# A nanobody against a Collinsella helix-turn-helix protein

The starting design was a nanobody (VHH) that set all three CDR loops against a helix-turn-helix domain protein from Collinsella, possibly a single domain of it. All structures and binding outcomes here were computed, not measured. Numbering is sequential along each chain and follows no antibody scheme.

Target sequence: MQLTAKDPTAQLIDELDEVIANFKKRMAEQPMPCGSRALAFAMQAGLPPRMTYNVSDTAKYLGVDVKTLREEHKAGRLAFIIPVGQERGARIKVDEVDRWLAEN

Starting nanobody: QVQLQESGGGLVQAGGSLRLSCAASGTRSFFLYMGWYRQAPGKERELVAGIKLGGKTNYADSVKSRFTISRDNAKNTVYLQMNSLKPEDTAVYYCAAAPGFSRSPKYWGQGTQVTVSS

Predicted starting complex, target first:
Amino acid sequence: MQLTAKDPTAQLIDELDEVIANFKKRMAEQPMPCGSRALAFAMQAGLPPRMTYNVSDTAKYLGVDVKTLREEHKAGRLAFIIPVGQERGARIKVDEVDRWLAEN
Amino acid sequence: QVQLQESGGGLVQAGGSLRLSCAASGTRSFFLYMGWYRQAPGKERELVAGIKLGGKTNYADSVKSRFTISRDNAKNTVYLQMNSLKPEDTAVYYCAAAPGFSRSPKYWGQGTQVTVSS
């Protein structure tokens, strides 16, 4: 029994889904940029590639609340960089996020 | 408001398999921890399996090697693959989620019945 003869719109949707699935599979087979899972997430979230991101952008590319990241930092599980001479603008290194993800 | 909806429960013979799914809605944020708990009639709710955002898992000793928890962050969904089911696995299975440091999950699903017959 062939389903392809029933509805041209449904057939097109199925073909598009297969193409999308194949692209996702090929992307998963690519090496991570600079060996960093966090950097890959950031680029997928539309952020320019960087070695650090502020807390808000880190929350964005991980898909978690900013409060969650602040609580992890307060507990000593996630390190922030606070540059000397700046009062605000804590940043999180992508390799710190990679370590944090691997340990959780 | 956050809602967790379980699916995939049912009746299965001993030795069989089931796959439970739990979809989170009402938020675009991912939880640090998601898990499955179960409760048989007259017993305390117990942890079955948990998974953290980064992929680390934990299991109750009674289900280790038979059950596998996984998550799909793009779909905000957690799964429980249950193999080699035993009558002792009969229970209502609840999905649970914690957004942060909570010792116990903050959000719970309504539950899905799993019944394993001899």
């Amino acid at each position: 029994m062939q389903l392809t003869a029933k509805d041209p719109t449904a057939q097109l949707i199925d073909e598009l889904d297969e193409v999308i699935a194949n692209f996702k599979k090929r992307m998963a087979e690519q090496p991570m940029p600079c060996g960093s899972r966090a950097l890959a997430f950031a680029m997928q979230a539309g952020l320019p590639p960087r070695m650090t991101y502020n807390v808000s952008d880190t929350a964005k590319y991980l898909g978690v609340d900013v409060k969650t990241l602040r609580e992890e930092h307060k507990a000593g599980r996630l390190a922030f960089i606070i540059p000397v001479g700046q009062e605000r603008g804590a940043r999180i290194k992508v390799d710190e996020v990679d370590r944090w993800l691997a340990e959780n | 408001q956050v809602q967790l909806q379980e699916s995939g429960g049912g009746l299965v013979q001993a030795g069989g398999s089931l796959r439970l799914s739990c979809a989170a809605s009402g938020t675009r944020s991912f939880f640090l921890y998601m898990g499955w708990y179960r409760q048989a009639p007259g017993k305390e709710r117990e942890l079955v399996a948990g998974i953290k955002l980064g992929g680390k898992t934990n299991y109750a000793d009674s289900v280790k090697s038979r059950f596998t928890i996984s998550r799909d962050n793009a779909k905000n969904t957690v799964y429980l693959q249950m193999n080699s089911l035993k009558p002792e696995d009969t229970a209502v299975y609840y999905c649970a989620a914690a957004p942060g440091f909570s010792r116990s999950p903050k959000y719970w699903g309504q539950g899905t019945q799993v019944t394993v017959s001899s």

CDR1 lay along the target's G63 to D65 loop, with its L32 reaching target T68, E72 and W100. CDR2 met the target's C-terminal end, from W100 to N104, and target R37. CDR3 touched target T68, E72 and R77. Each variant was made from the running best and compared with it.

## The three loops

The first variant combined L53->E, G54->H and P99->L. L53 had rested on target W100 and L101, G54 had made backbone hydrogen bonds to target R37 and N104, and P99's backbone had bonded to target T68. It ranked far worse, and no reliable pose emerged. A charge against a hydrophobic patch and bulk in place of glycine were both plausible causes.

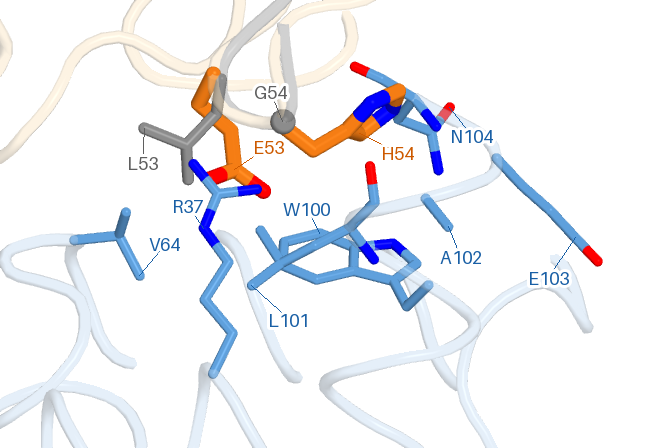
L53->E and G54->H overlaid on the earlier pose near target R37, W100 and L101, with old side chains gray, new ones orange and target residues blue. Here and below, any dashes link polar atoms that lie close in one sampled model; some don't hold up in repeat predictions, and the text doesn't count them.

Next came F30->I and F101->Y. F30 had lain against target G63, paired backbone to backbone, while F101 had touched target E72 and R77. Predicted affinity was far higher, making this the running best. I30 kept its hold on G63 and added target V64. Y101 lay against target W100 and N104, and the binder's S102 gained a hydrogen bond to R77. Better packing at either site could have been responsible.

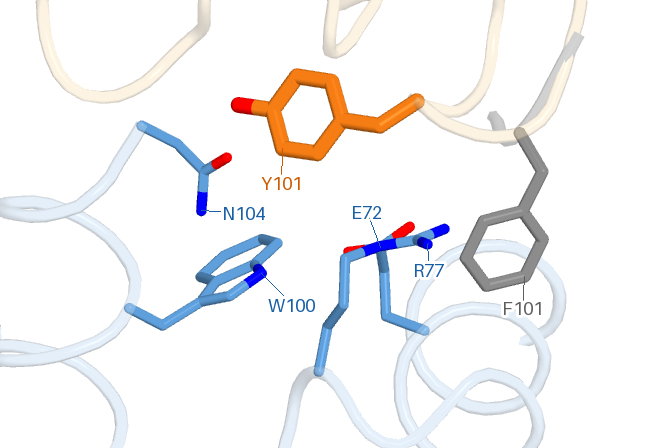
F101->Y among target E72, R77, W100 and N104, with the old binder overlaid on the new pose.

## CDR2 and its flanking loops

R28->F replaced a residue that only grazed target G63, and G54->D altered the glycine whose backbone bonded to target R37. The variant ranked far worse and could not be placed with confidence. Aspartate might have complemented the arginine's charge, but glycine allows backbone angles that other residues resist, which may have mattered more.

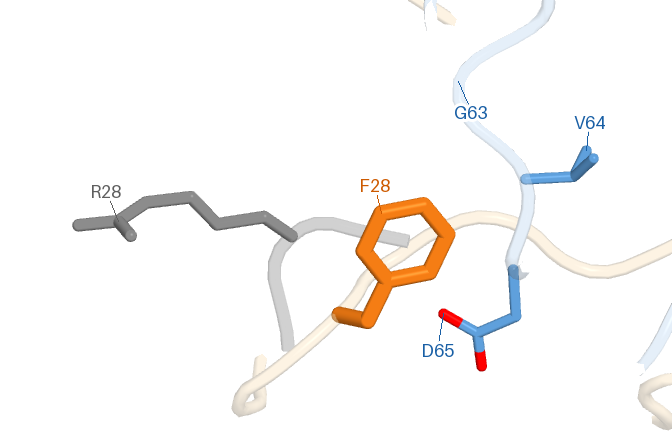
R28->F overlaid on the earlier pose beside target G63, V64 and D65.

G54->N changed the same glycine, while Y101->R removed the ring lying on target W100 and N104. Predicted affinity fell steeply, with no dependable pose. Even asparagine, often a workable stand-in for glycine, did not serve in this pairing, though the new arginine might also have been repelled by target R77.

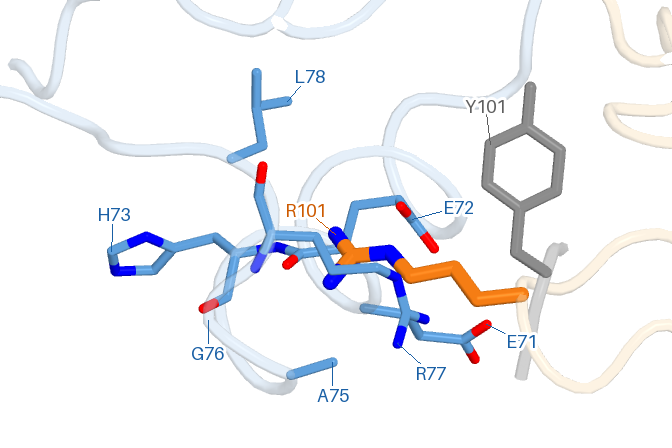
Y101->R overlaid on the earlier pose near target E71, E72 and R77.

G54->Q and Y101->Q revisited those contacts, joined by R103->H. R103 had formed a salt bridge with target E71, close to the like charge of target K67. This combination ranked far worse, and its placement was uncertain. Histidine, shorter and mostly neutral, was unlikely to preserve the bridge, but the other substitutions could have been as costly.

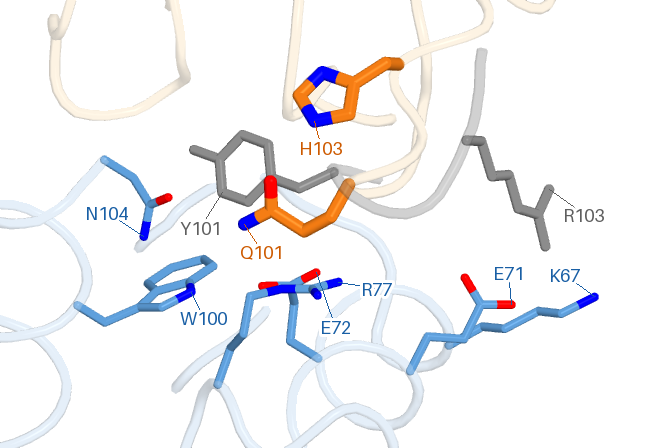
Y101->Q and R103->H overlaid on the earlier pose near target K67, E71 and W100.

## The CDR1 and CDR2 surface

I30->M, L32->P and K52->S altered the residues resting, respectively, on target G63 and V64, on target T68, E72 and W100, and on target N104. The result ranked far worse, without a credible pose. Proline may have distorted CDR1, and serine offered little of lysine's packing surface.

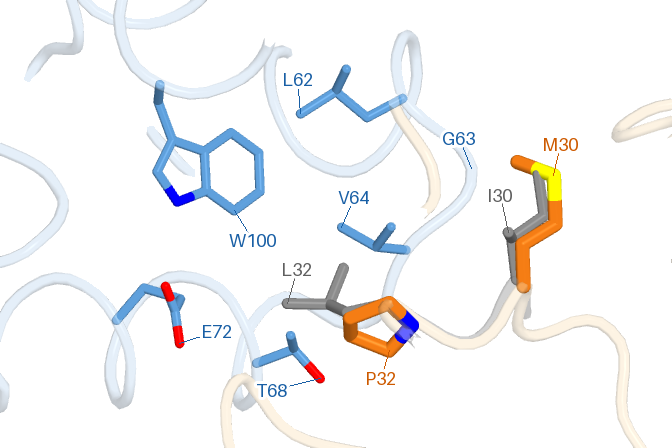
I30->M and L32->P overlaid on the earlier pose near target G63, V64, T68 and W100.

L32->M changed the same leucine, and G55->K replaced a glycine paired with the backbone of target N104. Predicted affinity was much lower, and no pose was convincing. Since methionine resembles leucine, strain in the CDR2 turn seemed the likelier explanation.

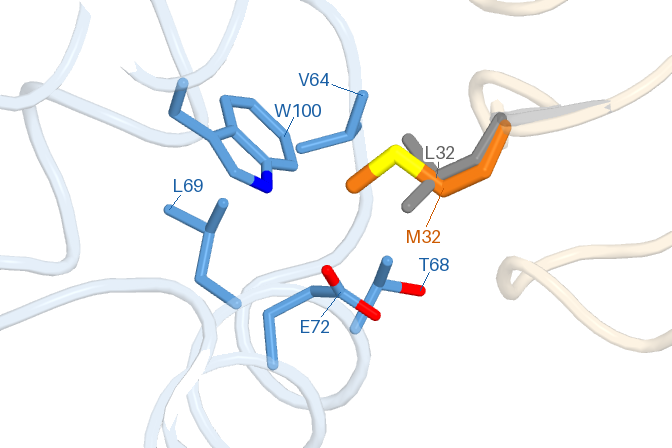
L32->M overlaid on the earlier pose near target T68, E72 and W100.

G54->D was then joined by K56->S and R103->N. G54 had bonded to target R37, K56 had lain along target E103 and N104 with a backbone bond to the latter, and R103 had paired with target E71. The variant ranked far worse and lacked a settled pose. Besides losing the glycine, it traded two positive charges for a negative one near target glutamates, probably a poor exchange.

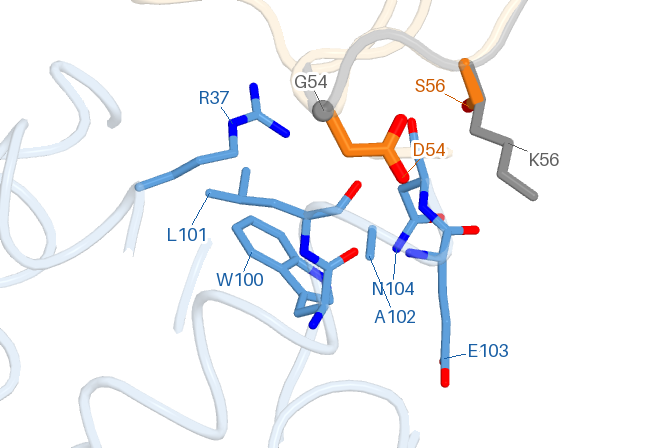
G54->D and K56->S overlaid on the earlier pose near target R37, E103 and N104.

## Around target E72 and W100

The next variant carried L32->V, G100->T and Y101->T. L32 had spanned target T68, E72 and W100, G100 had brushed target T68, and Y101 had covered target W100 and N104. It ranked better and became the running best. V32 retained only W100, but T100 packed against target E71. T101 kept the tyrosine's contacts, packed on E72 and hydrogen-bonded to both E72 and target R77, while the binder's S102 lost its bond to R77. Binder S29 settled against target V64 and D65, and P99 regained its bond to T68. Threonine's hydroxyl plausibly suited the charged pair, although its contribution was not isolated.

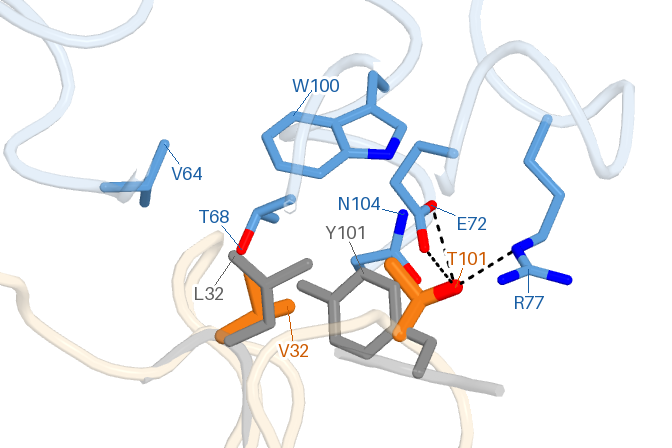
Y101->T and L32->V among target T68, E72, R77 and W100.

S29->N and L53->R replaced the serine against target V64 and D65 and the leucine on target W100 and L101. Predicted affinity dropped sharply, leaving no trustworthy pose. As with glutamate earlier, a charge at position 53 probably suited that nonpolar patch badly.

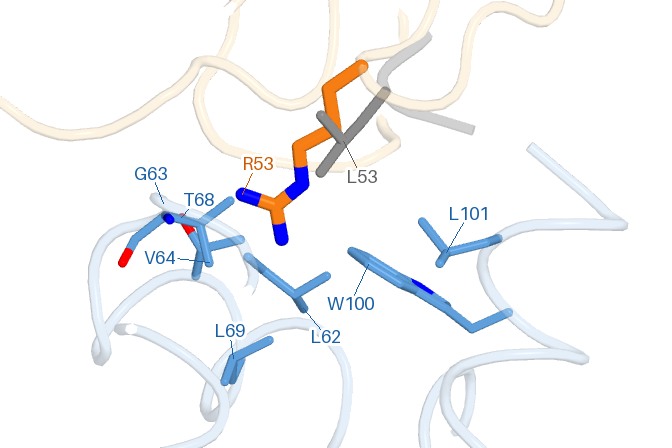
L53->R overlaid on the earlier pose near target L62, W100 and L101.

## The target's G63 loop and the CDR3 contacts

S29->R, I30->N, P99->R and T100->S came together. The old residues had touched, in order, target V64 and D65, G63, T68, and E71. The variant ranked far worse. R29 formed a salt bridge with D65 and bonded to V64's backbone, N30 bonded to the backbone of target L62, and R99 kept the T68 bond. However, S100 scarcely reached E71, and binder V32, L53 and K56 lost contact with target W100, L101 and E103, respectively. The new polar bonds apparently did not repay the lost packing.

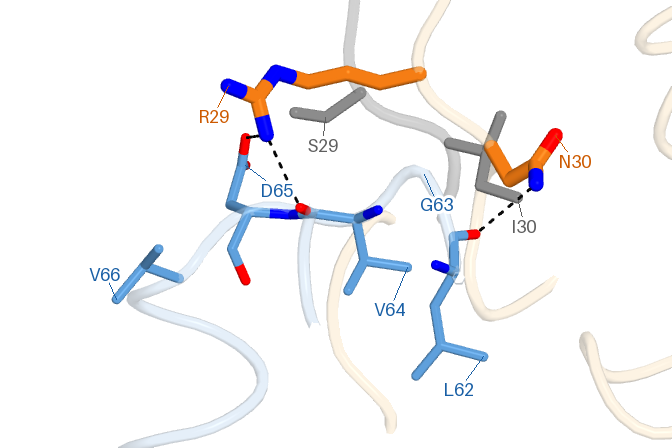
S29->R and I30->N beside target L62, G63, V64 and D65.

R28->N and S102->R changed residues that only skimmed target G63 and R77, while T101->V replaced the threonine bonded to target E72 and R77. Predicted affinity was far lower. N28 remained marginal, R102 found no stable partner, and V101 made only faint contact. Valine has threonine's shape without its hydroxyl, suggesting that a side chain this small needed hydrogen bonds here.

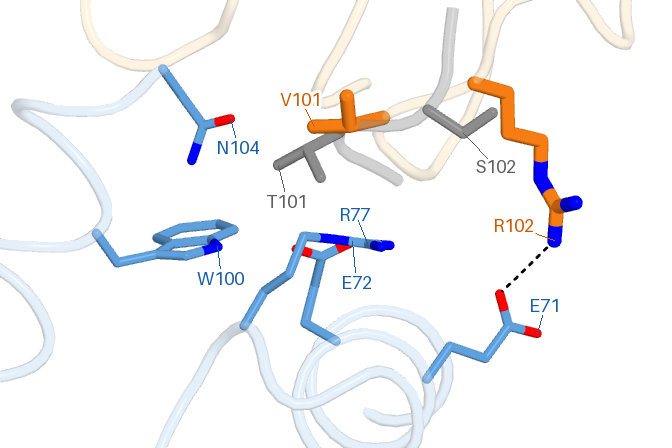
T101->V and S102->R near target E72, R77 and W100.

I30->V and P99->A trimmed the residues with backbone bonds to target G63 and T68. This variant ranked worse. Both bonds survived, but V30 no longer packed against G63. That lost contact, or a more flexible CDR3 without proline, could account for the decline.

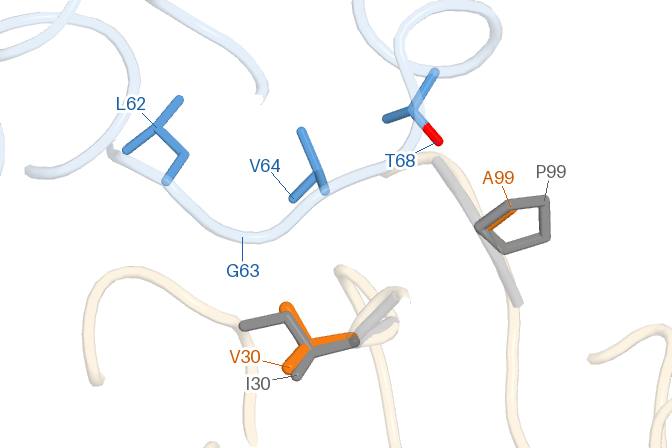
I30->V and P99->A near target G63, V64 and T68.

G54->D, at the contact with target R37, was paired with T101->I, at the hydrogen bonds to target E72 and R77. Predicted affinity fell a long way, and the pose was unresolved. Losing either the glycine or the hydroxyl might have been enough.

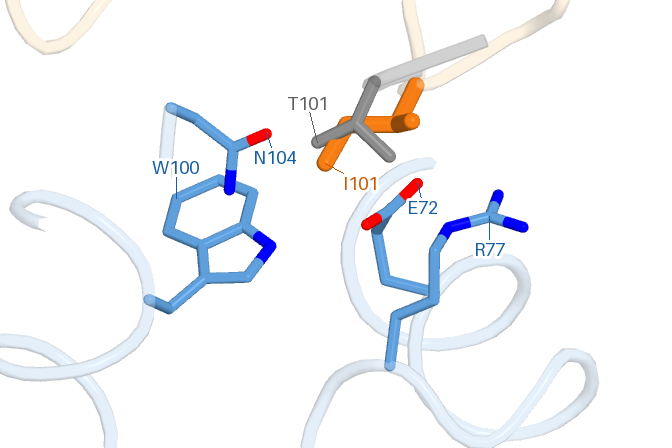
T101->I overlaid on the earlier pose near target E72, R77 and W100.

S29->F, I30->N and T101->F altered the contacts with target V64 and D65, with G63, and with E72, R77, W100 and N104. The variant ranked far worse. Both phenylalanines packed where their predecessors had, but position 101 lost its side-chain hydrogen bonds and N30 kept only its backbone bond. CDR2 also shifted: K52 gained a bond to N104 while G55 lost one, L53 exchanged W100 for target L62, and K56 left target E103. That rearrangement may have added to the cost.

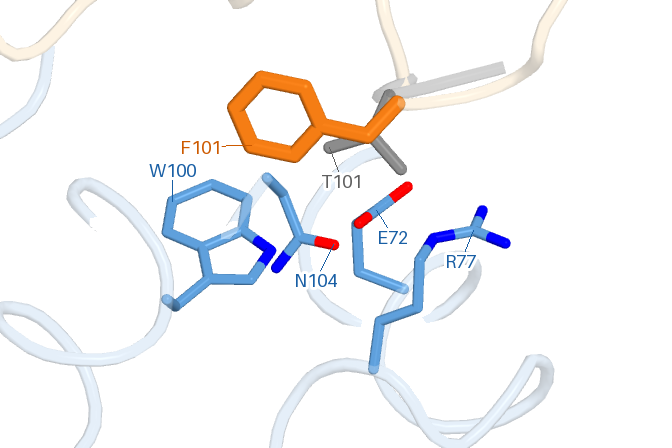
T101->F among target E72, R77, W100 and N104.

K56->G removed the side chain along target E103 and N104, and T100->E replaced the threonine against target E71. Predicted affinity was much lower, with no well-defined pose. Both changes made the binder more negative beside target glutamates, a likely penalty.

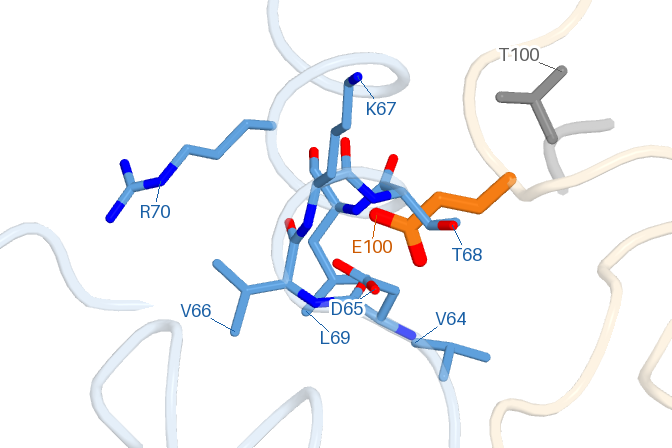
T100->E overlaid on the earlier pose near target D65, K67 and T68.

I30->V, L53->N and T101->P changed the residues on target G63, on W100 and L101, and on E72 and R77. The combination ranked far worse and yielded no reliable placement. Asparagine probably weakened the hydrophobic contact, and proline has neither a hydroxyl nor a backbone NH to donate.

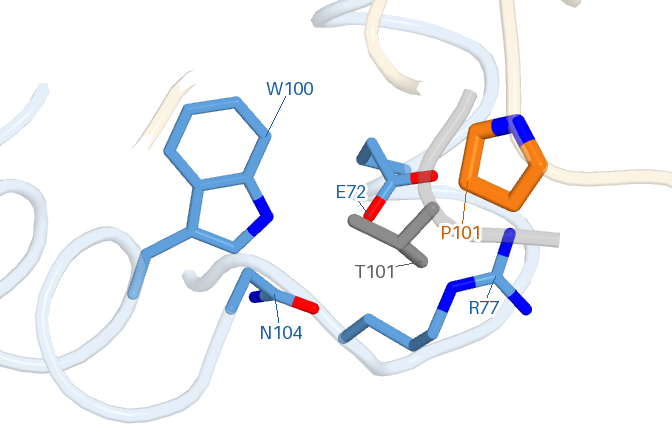
T101->P overlaid on the earlier pose near target E72, R77 and W100.

Another variant combined R28->T, V32->L, P99->K and T101->Y. R28 had grazed target G63, V32 had touched target W100, P99 had bonded to target T68, and T101 had linked target E72 and R77. Predicted affinity was higher, and it became the running best. T28 stayed peripheral, L32 recovered T68 and E72, and K99 kept the backbone bond while forming a salt bridge with target D65. Y101 packed on E72, W100 and target N104 without threonine's hydrogen bonds. Binder S102 again bonded to R77 and R103 to target E71, S29 traded packing for a hydrogen bond to D65, and T100 left E71. Fuller packing and better charge pairing may both have helped.

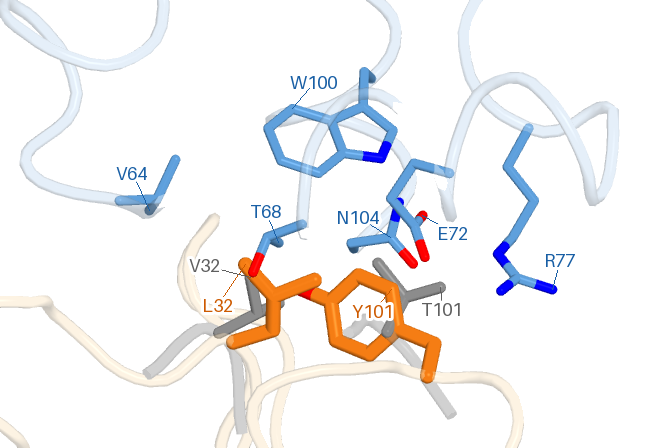
T101->Y and V32->L among target T68, E72, R77 and W100.

## What the target wants from a binder

That last variant was the best overall, ranking far better than the start with a confidently predicted interface. Its net substitutions were R28->T, F30->I, P99->K, G100->T and F101->Y.

Final nanobody: QVQLQESGGGLVQAGGSLRLSCAASGTTSIFLYMGWYRQAPGKERELVAGIKLGGKTNYADSVKSRFTISRDNAKNTVYLQMNSLKPEDTAVYYCAAAKTYSRSPKYWGQGTQVTVSS

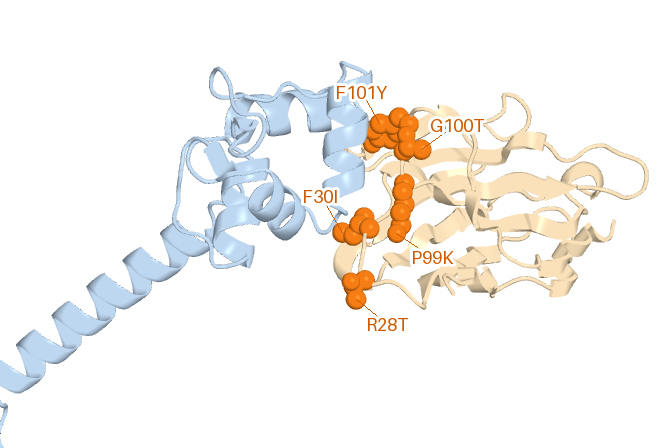
The final complex, with the target pale blue, the binder pale orange and side chains differing from the start as orange spheres.

The predictions favored hydrophobic packing around target W100, supplied by binder L53 and by leucine, or valine in one context, at position 32. Isoleucine at binder position 30 suited the target's G63 loop. Position 101 did best with tyrosine or threonine, both bearing a hydroxyl. Around this core, they favored binder K99 and R103 opposite target D65 and E71, and serines at 29 and 102 bonding to target D65 and R77.

They also favored leaving CDR2 intact, with K52 and K56 along the target's C-terminal end and glycines at 54 and 55. Features to avoid were side chains at those glycines, polar or charged residues at 53, prolines at 32 or 101, and added negative charge near the target's glutamates. Because every variant carried several substitutions, these preferences remain inferences from combinations.